Designing an antibody Fv against a Mesorhizobium XRE-family regulator

Target, a transcriptional regulator with an XRE-family helix-turn-helix domain from Mesorhizobium sp. RMAD-H1 (possibly one domain of the protein): MLPFASNLRRRAEELGIPNAEVARRVGLSERRYANYVSGKREPDLATLVRIAEVLGTSPNSLLTDQARKEAQSIKALLQDRLRIAASLMDERSLEITVIQAEAIASVENWKSHPD

Starting Fv, with VH and VL each numbered sequentially: VH: EVQLQQSGPELVQPGASVKISCKTSGYNFLNLTIHWVKQSHGKSLEWIGGIEPGFDYTSYKQSFKDKATLTVDKSSSTAYMELNSLTSEDSAVYYCATSDDDYWGQGTLVTVSA VL: DILLTQSPAILSVSPGERVSFSCRASQSVEDELHWFQQRINGSPRLLIEYTSERASGIPSRFSGSGSGTDFTLTINSVESEDIADYYCQQDYGSPETFGSGTKLEIK

Here is the predicted structure of the unmutated complex.
Amino acid sequence: MLPFASNLRRRAEELGIPNAEVARRVGLSERRYANYVSGKREPDLATLVRIAEVLGTSPNSLLTDQARKEAQSIKALLQDRLRIAASLMDERSLEITVIQAEAIASVENWKSHPD
Amino acid sequence: EVQLQQSGPELVQPGASVKISCKTSGYNFLNLTIHWVKQSHGKSLEWIGGIEPGFDYTSYKQSFKDKATLTVDKSSSTAYMELNSLTSEDSAVYYCATSDDDYWGQGTLVTVSA
Amino acid sequence: DILLTQSPAILSVSPGERVSFSCRASQSVEDELHWFQQRINGSPRLLIEYTSERASGIPSRFSGSGSGTDFTLTINSVESEDIADYYCQQDYGSPETFGSGTKLEIK
């Protein structure tokens, strides 16, 4: 997959971690990891998850177009702000927030079918 | 196509140093990892170490840590290996290769005169 | 270091014969066992990686098998161009190591 290999290279550069060290942290040989970085091969799903963990990111971030990573849309920015706010809430506050968010989301579905 | 072109043969005296070059082409140098391998006459291959030019990161087999120094020149897309304090046991053919072993240099013969 | 023991040291066969090369590791290397060909005056050439996966451009007469500690490279029908030394190599453990090699001769 085209974006995966480039996302691996970019993320390692952002973290300042050599690819050999990423491989070591994941539990892969340098050859096996180099094949992922070059785009020659792709990991299985379990290995993808371990790579994402070592790189401090998610499988989605590695598998999708990173040109949209900065959330250049207002919607993506607001989604990030909501996620951050939720991480600061206790369980009761989070439950209330979820109930409100789900109620709002239900209304948005009605806008698609006003009649 | 990736190509690795090594410098020519070296005839050197004991105690001297030698610096072998490995010029790369056909690929982004900063994305390569270059490994070095020694092959003494009539003997098997021995891994020396590797370098990632994009991170200035090197690793060495323990027995070569005080013998070999790996460097790069990013502007010329060239990797180097310097061997110091040469003895007759350092006489060998030395190869550079990409870490996936798909591409190898032609080898550099180093002969340490008696 | 993980020791790779190759046997025999020399194989002599006629063109068209099937030949097998043995490589035994001193401890499990899982599937991280690779095979190289080196012709006289040539550089090593990757033949098989990960035990059984042929490298790009390698003819189908070359195949690999095994797992753990015991590995085999096979040439189904030897051709004159296959005269070379053959090495196994592992990079499961650090440092990576090579076997002592097997020379293939054609009668």

The site spanned helices and loops in two patches. One ran from target Ala12 to Ala20 and faced CDR-H2 of VH. The other held the basic target residues Arg31, Arg32, Lys40 and Arg41, along with Ser29 and Asn35, and faced CDR-H3 and a largely acidic surface of VL.

All structures and binding effects described here came from computation, and none was measured. Each variant was built on and compared with the baseline, the best design up to that point. Binder residues carry a VH or VL label.

1. Adding VH Phe55 to Leu and VH Tyr57 to Leu was predicted to make binding weaker. VH Phe55 had rested against target Ala12, Glu13, Gly16, Ile17 and Pro18, and VH Tyr57 against Pro18 and Ala20. With the leucines, the complex could not be placed reliably. Flat rings probably covered the proline and its neighbours better than branched side chains could, though the loss could not be assigned to either edit. Both aromatics stayed.

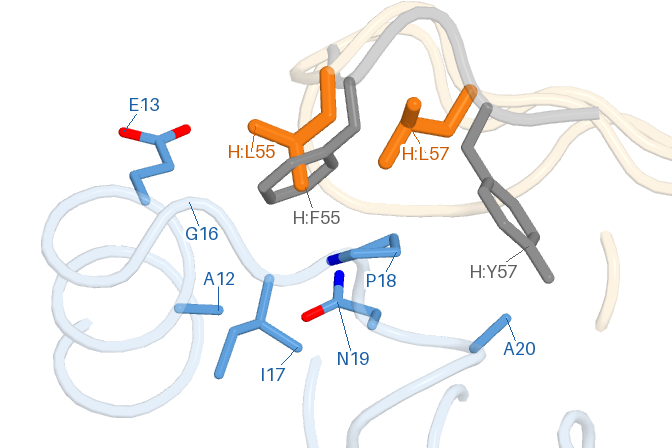
VH Phe55 to Leu and VH Tyr57 to Leu beside target Ala12, Glu13 and Gly16 to Ala20, with old side chains gray, new ones orange and target residues blue. Each close-up shows one of several predicted models, with close polar atoms joined by dashes; the description keeps to bonds found in a majority of the models.

2. In the VL Tyr50 to Asp variant, predicted recognition of the target was about equal to that of the baseline. This CDR-L2 tyrosine had lain against target Arg31, Arg32 and Arg41 and hydrogen-bonded to Asn35 and the Arg32 backbone. Aspartate replaced all this with a salt bridge to Arg32, while VL Glu49 picked up a hydrogen bond to Asn35. The new polar contacts apparently offset the missing ring. The edit was not kept.

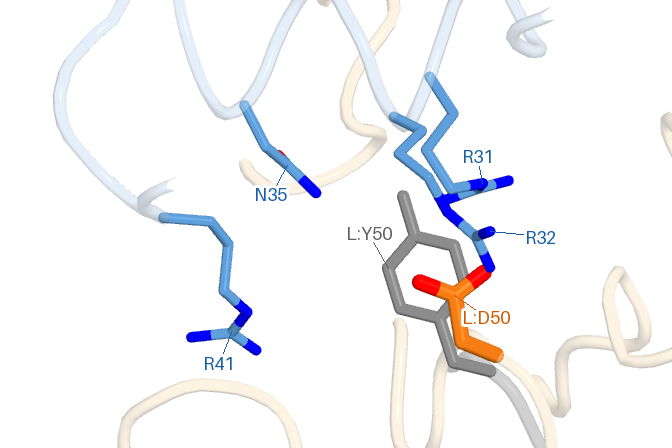
VL Tyr50 to Asp with target Arg31, Arg32, Asn35 and Arg41.

3. The edit VH Gly54 to Lys brought a predicted gain in complex formation. The CDR-H2 glycine had made no lasting contact with the target, whereas lysine lay along target Glu13 and formed a salt bridge with it. A long, positive side chain seemed to suit this acidic spot on an otherwise largely basic site. The variant became the baseline.

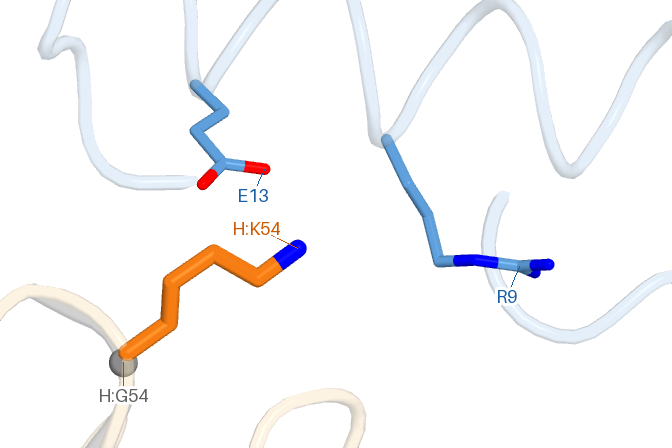
VH Gly54 to Lys with target Arg9 and Glu13.

4. Carrying VL Glu32 to Lys, the binder was severely impaired in predicted binding. The CDR-L1 glutamate had hydrogen-bonded to target Ser29 and paired with Arg32. Lysine still touched Arg32, but now set one positive charge beside another. VL Asp91 gained contact with Ser29, while VH Asp100, VH Asp101 and VL Glu49 each lost an interaction with Arg31. Repulsion probably disturbed the wider network, and the edit was dropped.

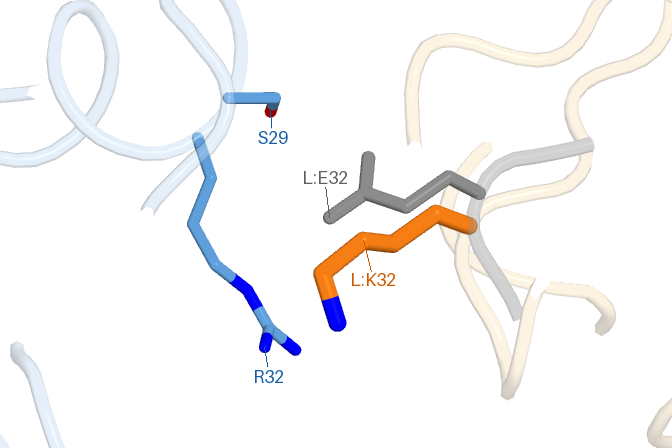
VL Glu32 to Lys with target Ser29 and Arg32.

5. Introducing VH Glu52 to Lys was expected to make binding much weaker. In CDR-H2, the glutamate had sat against target Pro18 and Asn19 and hydrogen-bonded to the backbone of Asn19 and Ala20. The lysine variant gave no dependable model of the complex. A carboxylate can accept hydrogen bonds from backbone amides exposed at the start of a helix and a lysine side chain cannot, which may explain the loss. VH Glu52 was retained.

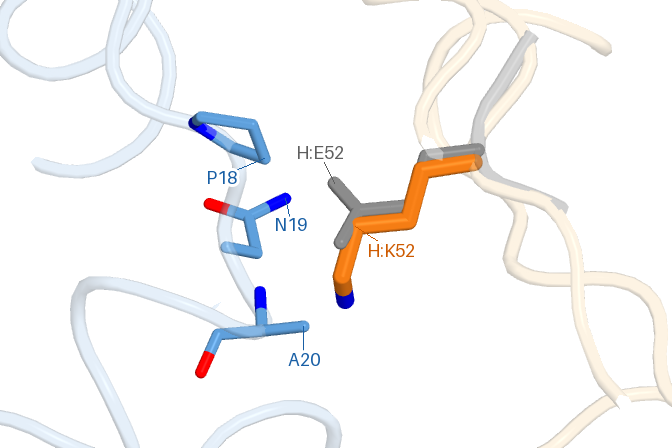
VH Glu52 to Lys, overlaid on the baseline pose, with target Pro18, Asn19 and Ala20.

6. In the variant with VH Glu52 to Gln and VL Glu32 to Ile, predicted recognition was far poorer than in the baseline. The binding orientation was again uncertain, so no new contacts could be read. Glutamine kept the shape of the residue that had bonded to the target Asn19 and Ala20 backbone, but lacked its charge. Isoleucine could offer neither a hydrogen bond to Ser29 nor a salt bridge to Arg32. Either edit or both could have been responsible, and neither was kept.

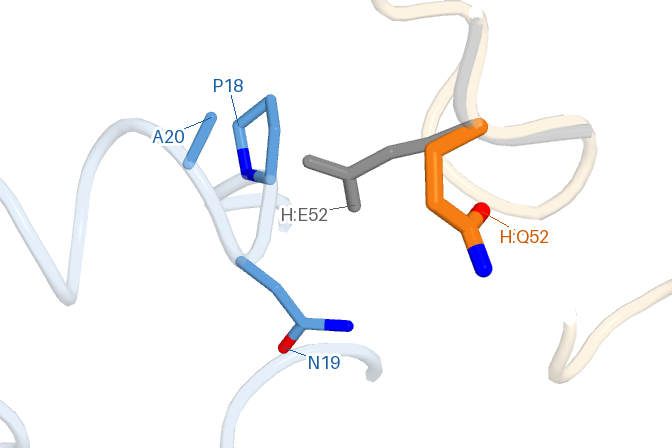
VH Glu52 to Gln, overlaid on the baseline pose, with target Pro18, Asn19 and Ala20.

7. For VL Asp91 to Thr, the computed consequence was a gain in binding. The CDR-L3 aspartate had formed a salt bridge with target Arg31. Threonine simply packed against that arginine, and VL Tyr50 lost its own contact with it. The contacts alone did not explain the gain. Since VH Asp101 and VL Glu49 already paired with Arg31, a further carboxylate may have cost more in lost hydration and crowded charge than it returned. This variant became the baseline.

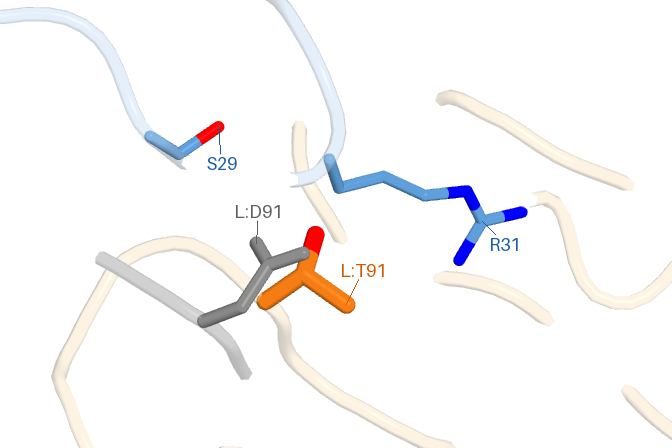
VL Asp91 to Thr with target Ser29 and Arg31.

8. With VL Asp31 to Trp, the binder was impaired in modelled binding relative to the baseline. The CDR-L1 aspartate had made a salt bridge with target Arg32, and tryptophan found no stable contact in its place. Target Arg31 also lost its packing with VH Asp101 and its hydrogen bond with VL Gln89. The position appeared to need charge more than bulk, and the aspartate stayed.

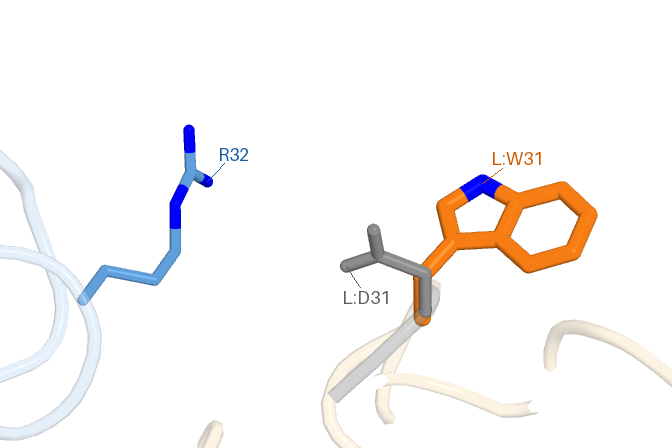
VL Asp31 to Trp with target Arg32.

9. Adding VH Asp100 to Thr and VL Ala55 to Glu was predicted to make binding tighter. In CDR-H3, threonine preserved the backbone hydrogen bond to target Arg31 and added packing against Ala34 and Asn35. In CDR-L2, where alanine had made no persistent contact, glutamate formed salt bridges with Lys40 and Arg41. Nearby, VL Glu53 went from a salt bridge with Arg41 to packing against it, VH Asp102 gained packing on Lys40, and VL Glu49 hydrogen-bonded to Asn35. Both a closer fit and better-placed charge were plausible causes, and the edits entered the baseline together.

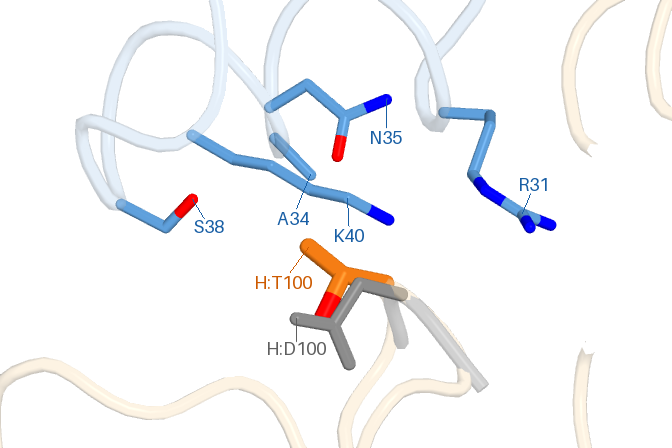
VH Asp100 to Thr with target Arg31, Ala34, Asn35, Ser38 and Lys40.

10. In the VH Asn31 to Leu variant, computed recognition was poorer than in the baseline. The CDR-H1 asparagine had touched target Arg9. Leucine kept that contact and reached Val37, while VH Leu32 gained contact with Ser38 and VL Glu49 packed against Arg31. These additions did not account for the loss, although a small polar residue may have been better suited to the neighbourhood of Arg9. The edit was discarded.

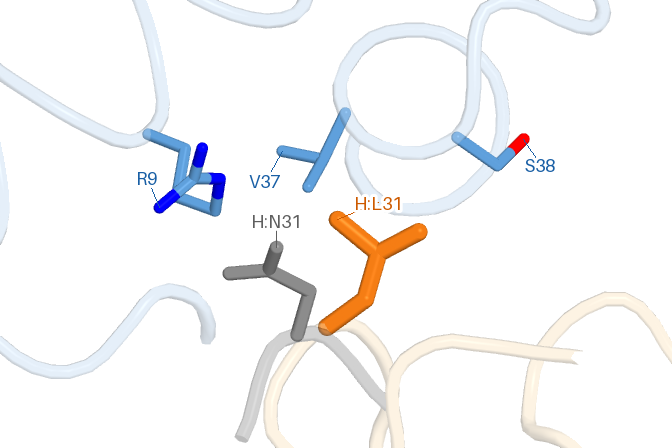
VH Asn31 to Leu with target Arg9, Val37 and Ser38.

11. The edit VL Glu49 to Lys led to a large predicted loss in complex formation. Although a framework residue, the glutamate had bridged target Arg31, Lys40 and Arg41 and hydrogen-bonded to Asn35. Lysine held no consistent contact, presumably because the basic cluster repelled it. The surroundings shifted too: VH Ser99 replaced VH Thr100 in the backbone hydrogen bond to Arg31, VL Glu53 regained its salt bridge with Arg41, and VH Asp102 and VL His34 lost packing. The baseline kept VL Glu49.

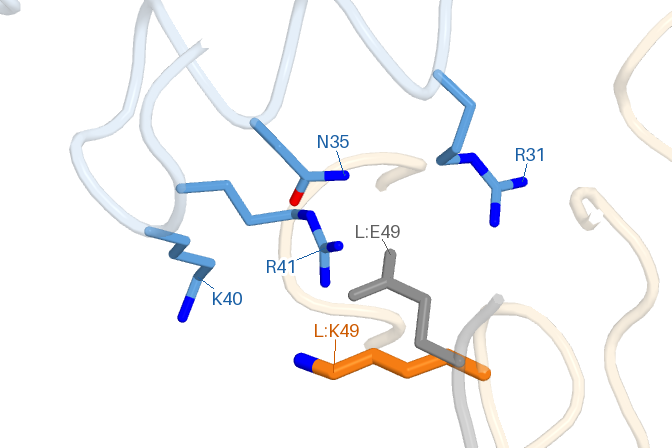
VL Glu49 to Lys with target Arg31, Asn35, Lys40 and Arg41.

12. Carrying VL Tyr50 to Trp, the binder was essentially unchanged in predicted binding. Tryptophan kept the packing on target Arg32 and Arg41 and extended it to Arg31, but gave up the hydrogen bonds to Asn35 and the Arg32 backbone. VH Thr100 also lost contact with Asn35. As with aspartate at this position, one way of engaging the arginines seemed to substitute for another. The tyrosine remained.

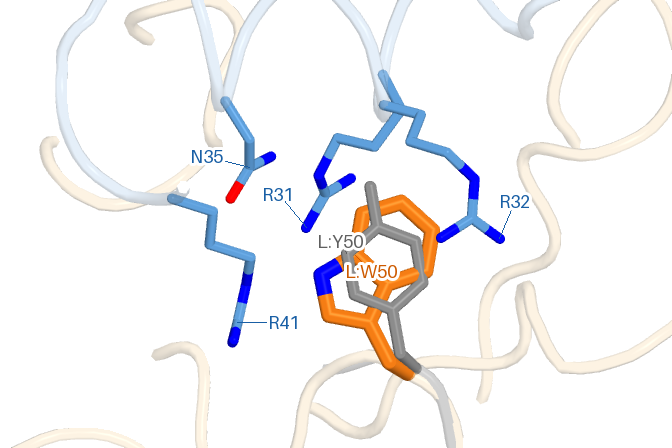
VL Tyr50 to Trp with target Arg31, Arg32, Asn35 and Arg41.

13. Introducing VL Glu55 to Trp was expected to make binding weaker. The salt bridges to target Lys40 and Arg41 gave way to packing on Lys40 alone, and VL Glu53 switched back from packing on Arg41 to pairing with it. This suggested that a carboxylate served the basic loop better than a large ring did. VL Glu55 stayed.

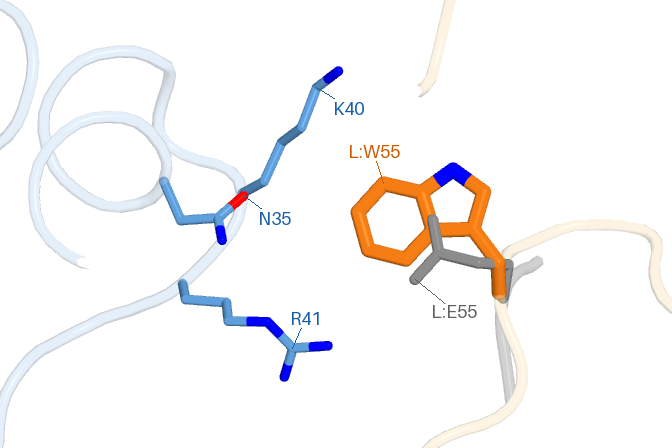
VL Glu55 to Trp with target Asn35, Lys40 and Arg41.

14. In the variant with VH Asn31 to Gln and VH Thr100 to Ala, modelled recognition fell below that of the baseline. Glutamine touched target Arg9 as asparagine had, and VH Leu32 gained contact with Ser38. Alanine kept the backbone hydrogen bond to Arg31 but no longer reached Ala34 or Asn35. That lost packing was a plausible cause, but the glutamine could also have contributed. Neither edit was carried forward.

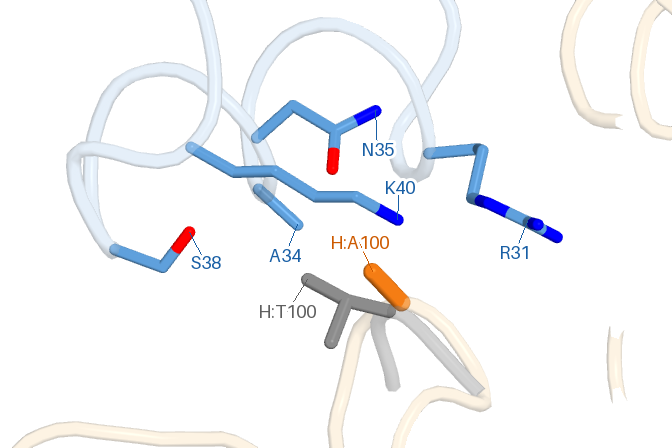
VH Thr100 to Ala with target Arg31, Ala34, Asn35, Ser38 and Lys40.

15. Together, VH Asp102 to Trp and VL Glu53 to Trp produced a computed loss in binding. The CDR-H3 aspartate had packed and paired with target Lys40, whereas its replacement lay against Arg31. VL Trp53 touched Arg41 as the glutamate had. VH Asp101 left Arg31 for a salt bridge with Lys40, and VH Thr100 lost its backbone hydrogen bond to Arg31 while gaining contact with Ser38. The rearranged CDR-H3 and the reduced negative charge may both have mattered, but the edits were not separated. Both were set aside.

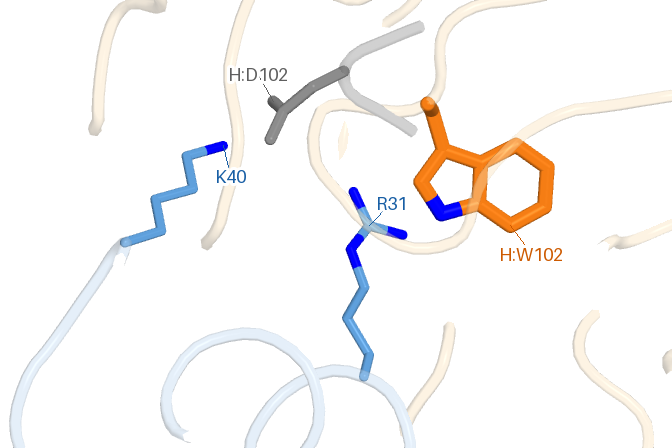
VH Asp102 to Trp with target Arg31 and Lys40.

16. With VL Thr91 to Asp, which restored the starting residue, the binder was impaired in predicted binding. Threonine had only packed against target Arg31, while aspartate both packed and formed a salt bridge. VL His34 gained a hydrogen bond to Arg31, VL Glu49 gained packing on it, and VH Asn31 hydrogen-bonded to Arg9. The richer contacts did not explain the result, but it agreed with variant 7 and with the idea that Arg31 already had enough acidic partners. The threonine was kept.

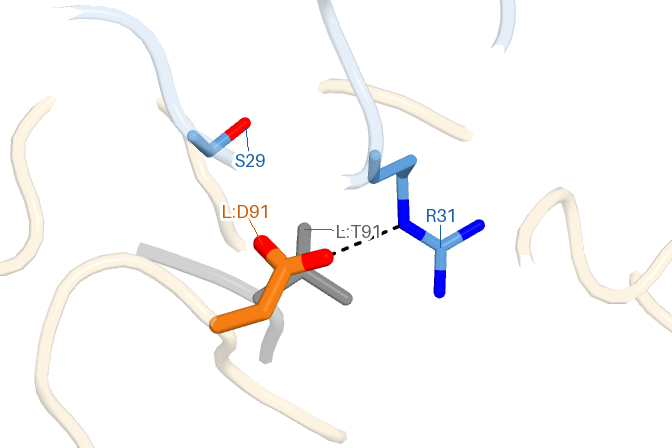
VL Thr91 to Asp with target Ser29 and Arg31.

The best design was variant 9, which carried VH Gly54 to Lys, VH Asp100 to Thr, VL Ala55 to Glu and VL Asp91 to Thr. It was predicted to bind far better than the starting Fv, and its interface was modelled with confidence.

Final Fv: VH: EVQLQQSGPELVQPGASVKISCKTSGYNFLNLTIHWVKQSHGKSLEWIGGIEPKFDYTSYKQSFKDKATLTVDKSSSTAYMELNSLTSEDSAVYYCATSTDDYWGQGTLVTVSA VL: DILLTQSPAILSVSPGERVSFSCRASQSVEDELHWFQQRINGSPRLLIEYTSERESGIPSRFSGSGSGTDFTLTINSVESEDIADYYCQQTYGSPETFGSGTKLEIK

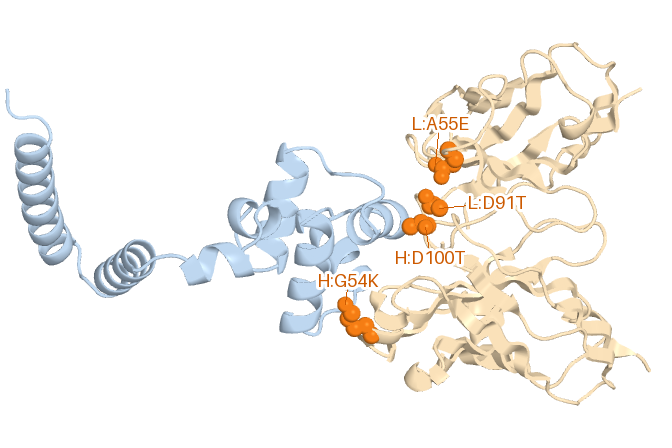
The whole final complex, with the target pale blue, the binder pale orange and the side chains that differ from the start shown as orange spheres.

At the patch around target Pro18, the predictions favored a glutamate at VH 52 for the Asn19 and Ala20 backbone, a lysine at VH 54 for Glu13, and the aromatic pair VH Phe55 and VH Tyr57. At the basic patch, they favored carboxylates at VL 31 and VL 32 for Arg32, at VL 49 for Arg31, Lys40 and Arg41, and at VL 55 for Lys40 and Arg41. VH Asp101 and VH Asp102 completed that network in the best model, though neither was edited alone.

Beside target Arg31, the predictions preferred threonine to aspartate at VL 91 and, on evidence from paired edits only, threonine at VH 100. Asparagine did better than leucine at VH 31, and VL 50 accepted tyrosine, aspartate or tryptophan about equally. The edits to avoid were lysine in place of VH Glu52, VL Glu32 or VL Glu49, tryptophan in place of a salt-bridging acid, and leucine for both CDR-H2 aromatics. Overall, the predictions favored charges matched to specific target partners, and extra contacts alone did not ensure a better design.